The starting design is a nanobody that lies sideways against a mostly helical surface of its target, a DUF1572 domain-containing protein from Bacteroidota.

Target: MRNSYLESVIKQITYYKSLGDKTFCQLTKEQLFFQQNNESNSIAIIVKHIAGNMLSRWTNIFTEDGEKSWRNRDDEFVNTFTSKEAMIAYWEKGWSTFSNTLNSLNEKDLERIIYIRNQGHTVTEAINRQICHYPYHIGQIVFLGKMLQNENWESLSIPKNSSKQYNQEKFNIEKSRKHFTDDL

Starting nanobody: DVQLVESGGGSVQAGGSLRLSCAASGRTSSIDAMAWFRQAPGKEREFVVAIFLSDGSTSYADSVKGRFTISVDNAKDTVYLQMNSLKPEDTAVYYCAAFILSGRDMSVYVYWGLGTQVTVSS

A model of the two together, with the target as the first chain:
């Protein structure tokens, strides 16, 4: 039986990935690659950064450092994707790598030591580090998507002006064990 | 240079099934991932599913999870998309794509098929 920590992590990262997916579906290539100015990141740049980080952190975690020698973090902030679909393929590769690694772990692995830039982390600490990092950037993706789509934006959360009804429906159900992402 | 040829599209009633095929030729040993994208009239092309050839891992769009299954026949360099429990909103042109992911400079090279029409009537 998988413990509740690993199960919850996997469900939550799946949900946060879906927020990115739903944002990309609403946007054109031009919007995904748009930069307000030289100091701002496009959604595509943020995708490059997230996926590059995932490939580095979550490949061969017990035998290689989480900062791979091939990784050049500064290059992650250069917009080099040639198409929306190229961006999505890289996004999917990063998340697939992360998800596969999480699914390979068991409870006993959580206390094992892995290294990021020679700094030792328990597997739990490394997971916690990254599950705070990735949603930070997904928040940026959603914010930029909403800004770019303006009034055409399709909400990714509880529909506007529906919170009271949503709560009534939830409180009419008997108490049960459920993850909040199960209904999303 | 990779060439992709889709087949298996057609018309089906809601609740039905279709099986799409994508045959790859050329430098197929360099392909890192195969995927299906779809484009409905007036909409942007959207991701459906990918399979990563090195480890067989898959990623599905939420809208198709549990209904669609991707598989690969390496002996024939062919990728299949089994589409079950089809809905009218699945109506689209389905495109096969092949991705070559360069790890050195993090470049992605994409090759596209011409697409195959899937029409699901209510």
């Amino acid at each position: 039986m998988r413990n509740s920590y690993l199960e919850s992590v996997i469900k939550q990262i799946t949900y946060y990935k879906s927020l990115g997916d739903k944002t990309f579906c609403q946007l054109t290539k031009e919007q995904l690659f748009f930069q307000q100015n030289n100091e701002s990141n496009s959604i595509a740049i943020i995708v490059k950064h997230i996926a590059g980080n995932m490939l580095s952190r979550w490949t061969n975690i017990f035998t290689e450092d989480g900062e791979k020698s091939w990784r050049n973090r500064d290059d992650e902030f250069v917009n080099t994707f040639t198409s929306k679909e190229a961006m999505i393929a890289y996004w999917e590769k990063g998340w697939s790598t992360f998800s596969n690694t999480l699914n390979s772990l068991n409870e006993k692995d959580l206390e094992r030591i892995i290294y990021i830039r020679n700094q030792g982390h328990t597997v739990t600490e490394a997971i916690n580090r990254q599950i705070c990092h990735y949603p930070y950037h997904i928040g940026q993706i959603v914010f930029l998507g909403k800004m770019l789509q303006n009034e055409n934006w399709e909400s990714l959360s509880i529909p506007k002006n529906s919170s009271k009804q949503y709560n009534q429906e939830k409180f009419n159900i008997e108490k049960s064990r459920k993850h909040f992402t199960d209904d999303l | 240079d990779v060439q992709l040829v889709e087949s298996g599209g057609g018309s089906v009633q809601a609740g039905g099934s279709l099986r799409l095929s994508c045959a790859a030729s050329g430098r197929t040993s360099s392909i890192d991932a195969m995927a299906w994208f779809r484009q409905a009239p007036g909409k942007e092309r959207e991701f459906v599913v990918a399979i990563f050839l090195s480890d067989g891992s898959t990623s599905y769009a939420d809208s198709v999870k549990g209904r669609f299954t991707i598989s690969v026949d390496n002996a024939k360099d062919t990728v299949y998309l089994q589409m079950n429990s089809l809905k009218p909103e699945d109506t689209a042109v389905y495109y096969c794509a092949a991705f070559i992911l360069s790890g050195r400079d993090m470049s992605v090279y994409v090759y596209w098929g011409l697409g195959t029409q899937v029409t699901v009537s209510s």

Numbering runs sequentially along each chain, without an antibody scheme. The binder's framework residues F37, R45, F47 and W112 cover target E85, I88 and E92, while its E44 rests on target T28. In CDR2, F52 lies against target E92 and K93, and S57 and S59 hydrogen-bond to target S96 and E92, respectively. CDR3 spreads F99, M106, V108 and V110 over target W70, F81, A86, A89 and Y90. All structures and binding effects here are computed estimates that experiments would have to confirm.

The first variant makes G103->L and Y109->K in the binder's CDR3, where neither original residue has a steady target contact. It is expected to be a stronger binder and becomes the working design. L103 now rests on target W70, while K109 has no lasting partner. Leucine covering an indole ring is a plausible source of the gain, though the two mutations are not separated.

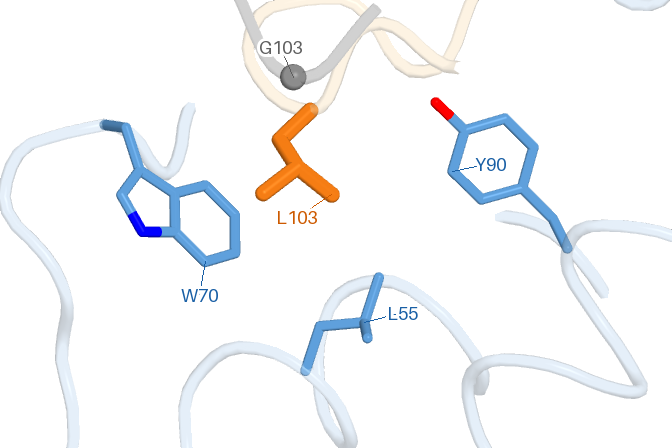
G103->L near target L55, W70 and Y90, with the old side chain gray, the new one orange and target residues blue. These views use one predicted model apiece and draw its polar contacts as dashes; the text follows the consensus of the predictions, so the two can differ.

S102->V and S107->M replace two CDR3 serines, each joined to target Y90 by a backbone hydrogen bond. The pair is predicted to diminish binding and is dropped. Both bonds disappear, V102 makes no steady contact, and M107 only grazes target T80. The larger side chains probably shift the loop backbone.

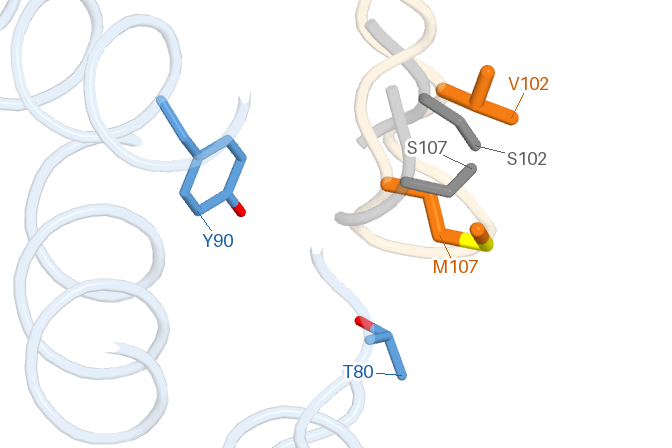
S102->V and S107->M with target T80 and Y90.

Next come F52->L and D105->T. In the working design, F52 lies across target E92, K93 and S96, while D105 in CDR3 just brushes target K48 and T80. The combination is predicted to be severely damaging and is set aside. No reliable binding arrangement emerges, so there are no new contacts to read, but leucine may be a poor substitute for a broad ring against this helix.

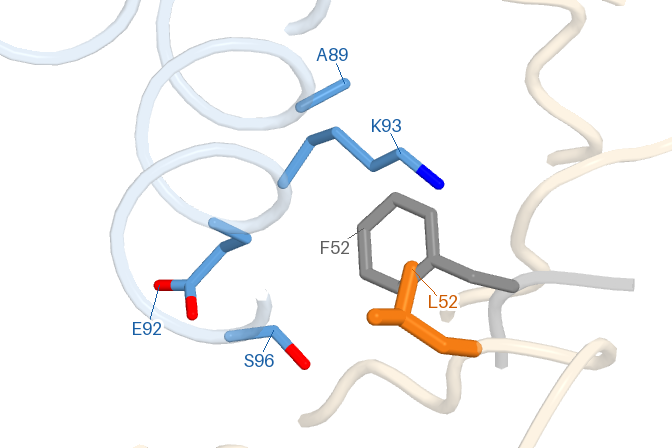
F52->L with target A89, E92, K93 and S96.

M106->E and V108->I alter two hydrophobic CDR3 residues. The methionine touches target K48, A51, G52 and Y90, and the valine target A86 and Y90. This variant is expected to be a much weaker binder and is not kept. Its position on the target is uncertain, and either the new charge or the extra bulk at 108 could be responsible.

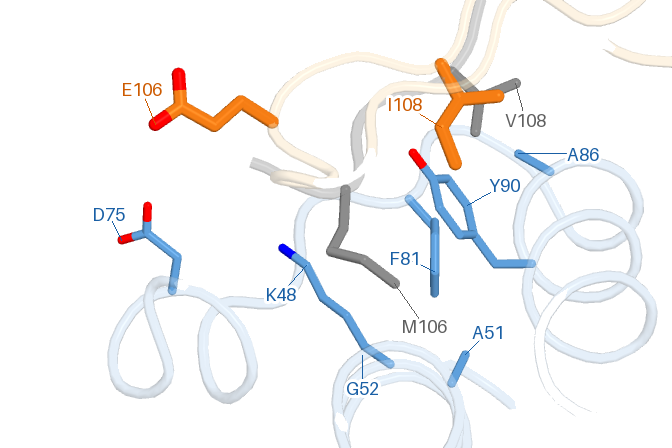
M106->E and V108->I laid onto the earlier design's pose, with target K48, A51, G52, A86 and Y90.

Within CDR2, F52->R replaces the ring over target E92, K93 and S96, and S59->H replaces the serine bonded to target E92. Together they are predicted to diminish binding sharply, so both original residues stay. The nanobody no longer docks convincingly. Arginine could in principle pair with a glutamate, but that may not repay the loss of a flat ring and a compact hydrogen-bond donor.

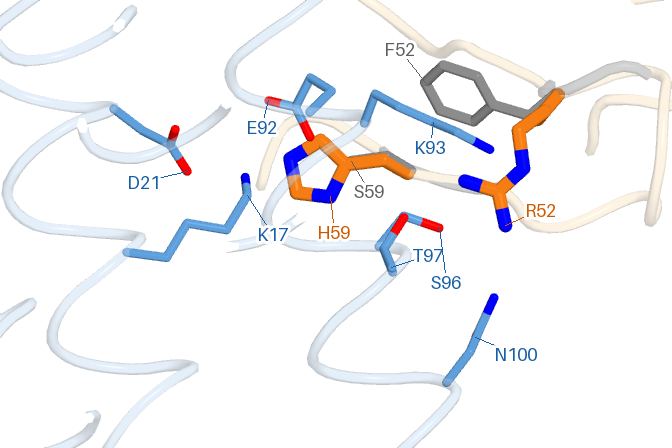
F52->R and S59->H laid onto the earlier design's pose, with target K17, E92, K93 and S96.

Another variant pairs F52->L with M106->L, changing both the ring on target E92, K93 and S96 and the methionine between target K48 and Y90. It is predicted to be highly damaging and is discarded. No dependable complex forms in the model. Both positions remain hydrophobic, which suggests that shape matters at one or both.

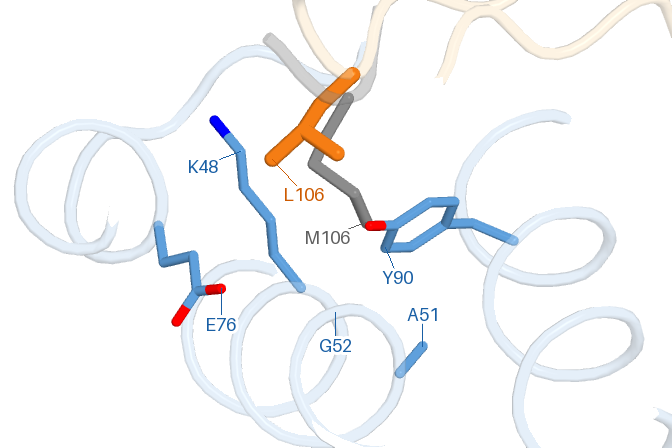
M106->L with target K48, A51, G52, E76 and Y90.

T58->I changes a CDR2 residue with no steady contact, alongside M106->E at the methionine touching target K48, A51, G52 and Y90. The pair is predicted to boost binding, and both enter the working design. E106 keeps target K48 and Y90 and adds a backbone hydrogen bond to target T80, despite sitting near the like charge of target E76. I58 remains off the interface, while binder D55 gains a salt bridge to target K93. Glutamate can thus be accommodated at 106, and its earlier result probably depends on the accompanying mutation.

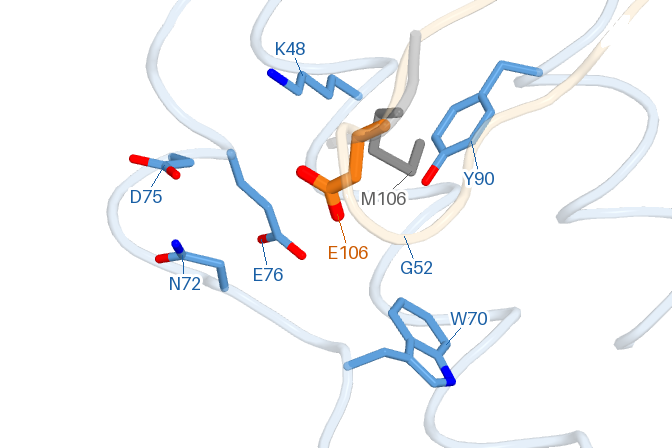
M106->E with target K48, N72, D75, E76 and Y90.

On this background, F52->L is combined with E106->G. The ring covers target E92 and K93, and the glutamate contacts target K48, T80 and Y90. The result is expected to be a far weaker binder, leaving the working design unchanged. It cannot be placed with confidence. Both mutations remove packing surface, and glycine may also loosen CDR3.

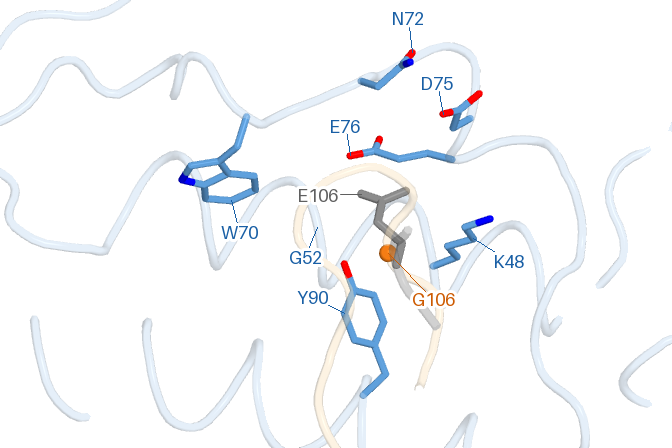
E106->G with target K48, N72, D75, E76 and Y90.

F52->Y and E106->Q act on the same contacts, adding a hydroxyl to the ring beside target E92 and K93 and removing the charge near target K48 and E76. They are predicted to be very damaging and are not retained. Again there is no trustworthy docking. The ring's site may have no room for a hydroxyl, although the glutamine cannot be ruled out.

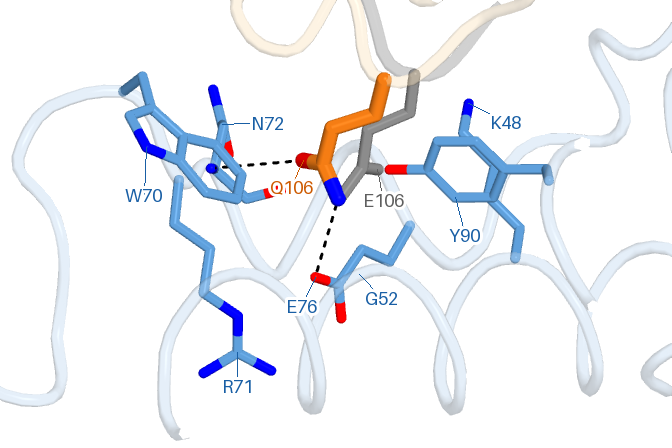
E106->Q with target K48, W70, N72, E76 and Y90.

A33->G trims a CDR1 residue with no steady contact, while E106->M restores methionine where glutamate meets target K48, T80 and Y90. This variant is expected to be a much stronger binder and takes over as the working design. M106 now lies against target K48, N72, D75, E76 and Y90, and binder E44 gains a salt bridge to target K84. Relieving repulsion from target E76 may help. Yet the design differs from the previous working design with methionine only by G33 and I58, neither steadily touching the target, so an indirect effect on loop shape seems likely too.

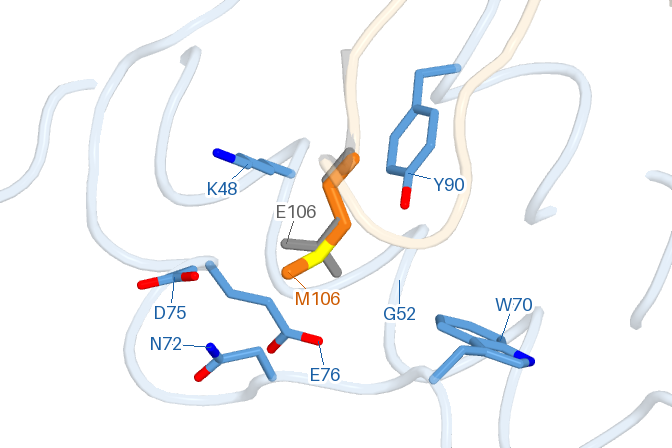
E106->M with target K48, N72, D75, E76 and Y90.

S59->D and L103->G replace the serine bonded to target E92 and the leucine on target W70. They are predicted to diminish binding greatly and are rejected. D59 forms a salt bridge with target K17 but puts negative charge beside target E92, and G103 hardly reaches the tryptophan. The salt bridges from binder E44 and D55 also go. Repulsion and lost packing probably outweigh the new ion pair.

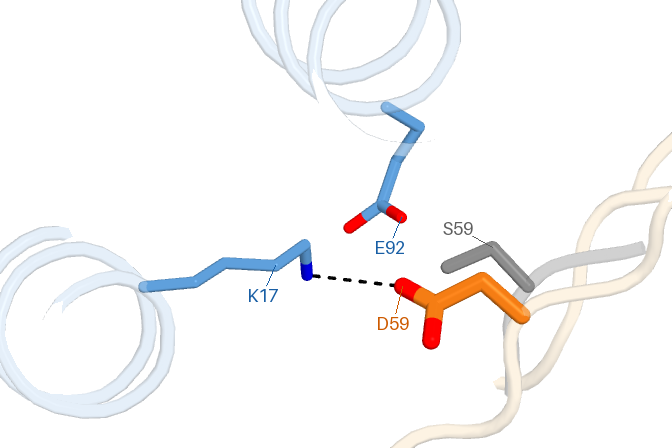
S59->D with target K17 and E92.

In CDR3, L101->I changes a residue resting on target K93, and V108->P one on target A86 and Y90. The variant is expected to be a weaker binder and is left behind. Both keep their partners, with I101 adding target Y90 and P108 target F81. Elsewhere, however, binder E44, D55 and M106 lose target T28, K93 and N72, respectively. A stiffer loop may gain local contact at the expense of the overall fit.

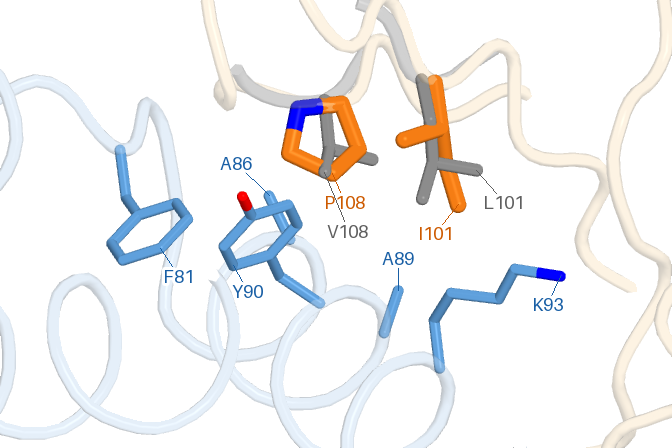
L101->I and V108->P with target F81, A86, A89, Y90 and K93.

S57->N and S59->A exchange the serines that hydrogen-bond to target S96 and E92. The mutations are predicted to be tolerated, with little net change, and are not adopted. N57 leans on target N100 and A59 on target E92, while binder M106 loses target N72 and D75. The two hydrogen bonds appear replaceable, perhaps because the new packing compensates.

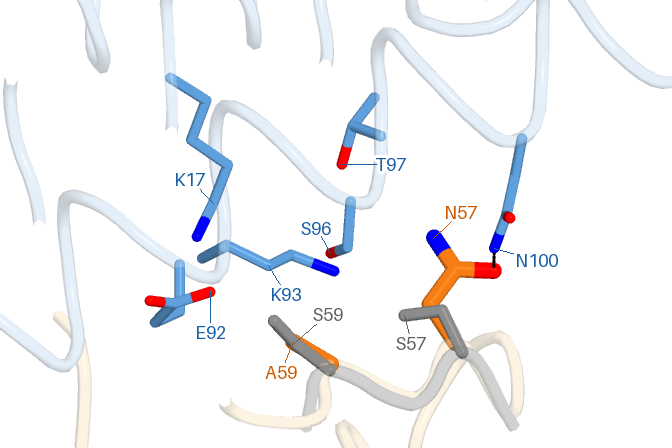
S57->N and S59->A with target E92, S96 and N100.

L103->F enlarges the side chain on target W70, and R104->K alters a neighbor that only skims that ring. This pair is predicted to be tolerated without a clear gain, so the working design stands. F103 reaches target L55 as well as W70, and K104 brushes target D75. Binder M106 loses target N72 and D75, which may offset the extra hydrophobic contact.

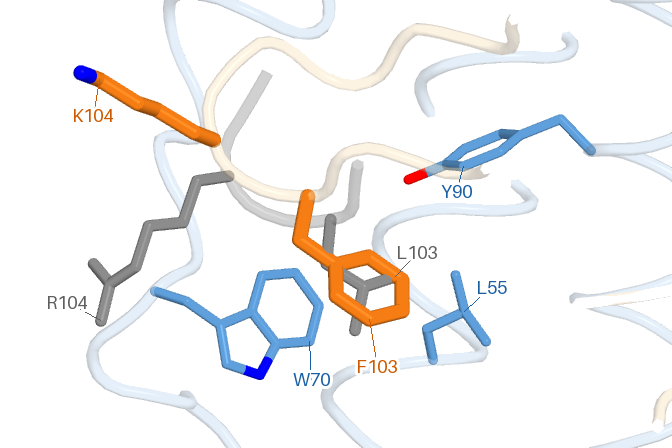
L103->F and R104->K with target L55, W70 and Y90.

D55->K and L101->R change two binder residues that meet target K93, one through a salt bridge and the other through packing. They are predicted to be severely damaging and are discarded. The model finds no convincing placement. Two new positive charges around a lysine make repulsion a likely cause.

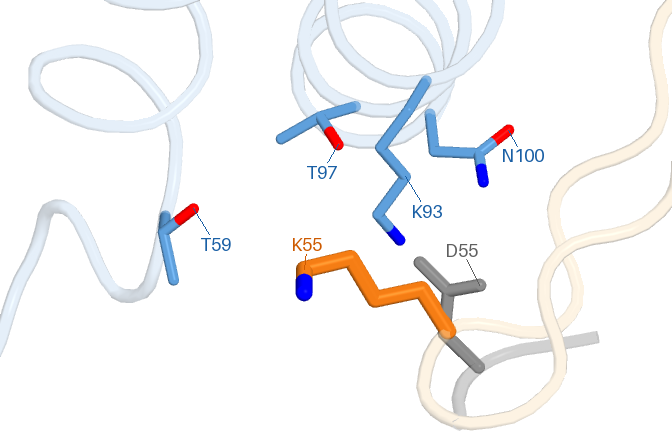
D55->K laid onto the earlier design's pose, with target T59, K93, T97 and N100.

L103->R and V108->L replace the leucine on target W70 and the valine on target A86 and Y90. The variant is expected to be a much weaker binder and is not carried forward. R103 still lies on the tryptophan, while L108 keeps target Y90 but trades A86 for A89. Binder L101 loses target K93, and M106 loses target N72 and D75. The longer side chains may push CDR3 out of position.

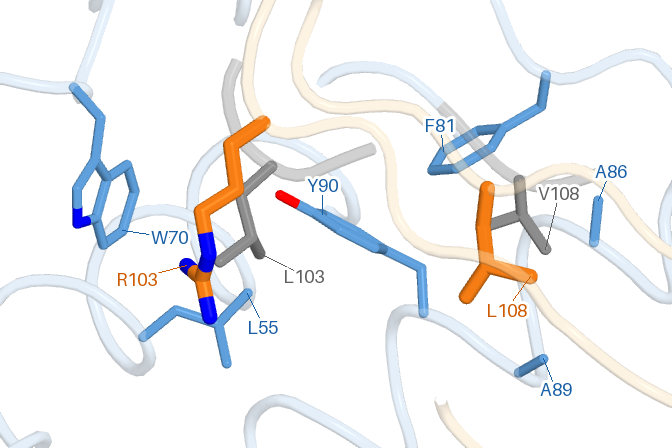
L103->R and V108->L with target W70, A86, A89 and Y90.

F52->L, at the ring over target E92 and K93, comes with V110->W, at a CDR3 valine touching target A86. These mutations are predicted to diminish binding steeply, and neither is kept. The docking becomes unreliable. Tryptophan may crowd a close-fitting site, but every variant that replaces binder F52 fares this way, making the lost phenylalanine a strong suspect.

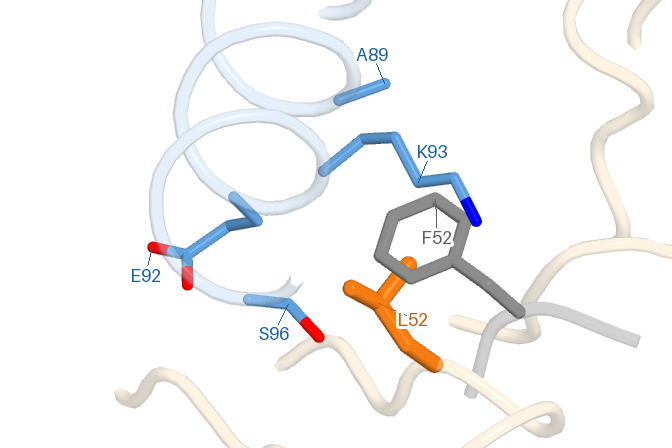
F52->L with target A89, E92, K93 and S96.

The best design overall carries A33->G, T58->I, G103->L and Y109->K, with methionine back at 106. It is expected to be a much stronger binder than the starting nanobody, and its interface is modelled with confidence.

Final nanobody: DVQLVESGGGSVQAGGSLRLSCAASGRTSSIDGMAWFRQAPGKEREFVVAIFLSDGSISYADSVKGRFTISVDNAKDTVYLQMNSLKPEDTAVYYCAAFILSLRDMSVKVYWGLGTQVTVSS

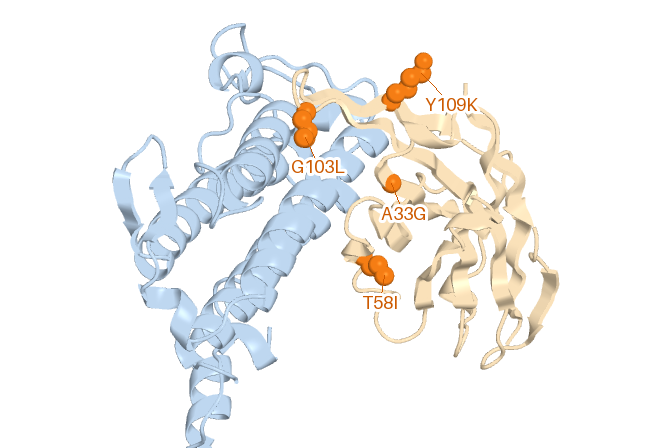
The final complex, with the target pale blue, the binder pale orange and side chains that differ from the start as orange spheres.

The predictions favor a binder that lays a hydrophobic face along the target helix from E85 to K93, using F37, F47, F52, F99 and W112. Phenylalanine at 52 looks especially worth keeping, although it is never mutated alone. In CDR3, they favor leucine at 101 against target K93, leucine or phenylalanine at 103 on target W70, and compact valines at 108 and 110 over target A86. Flexible methionine suits 106, between target K48 and Y90, with glutamate workable in one setting. At the edges, acidic binder residues 44 and 55 pair with target K84 and K93, while 57 and 59 accept modest neutral replacements. The changes to avoid, each inferred from paired mutations, are positive charge near target K93, negative charge beside target E92, extra bulk at binder 108 or 110, proline at 108, and substitutions for binder S102 and S107 that disturb the backbone hydrogen bonds to target Y90.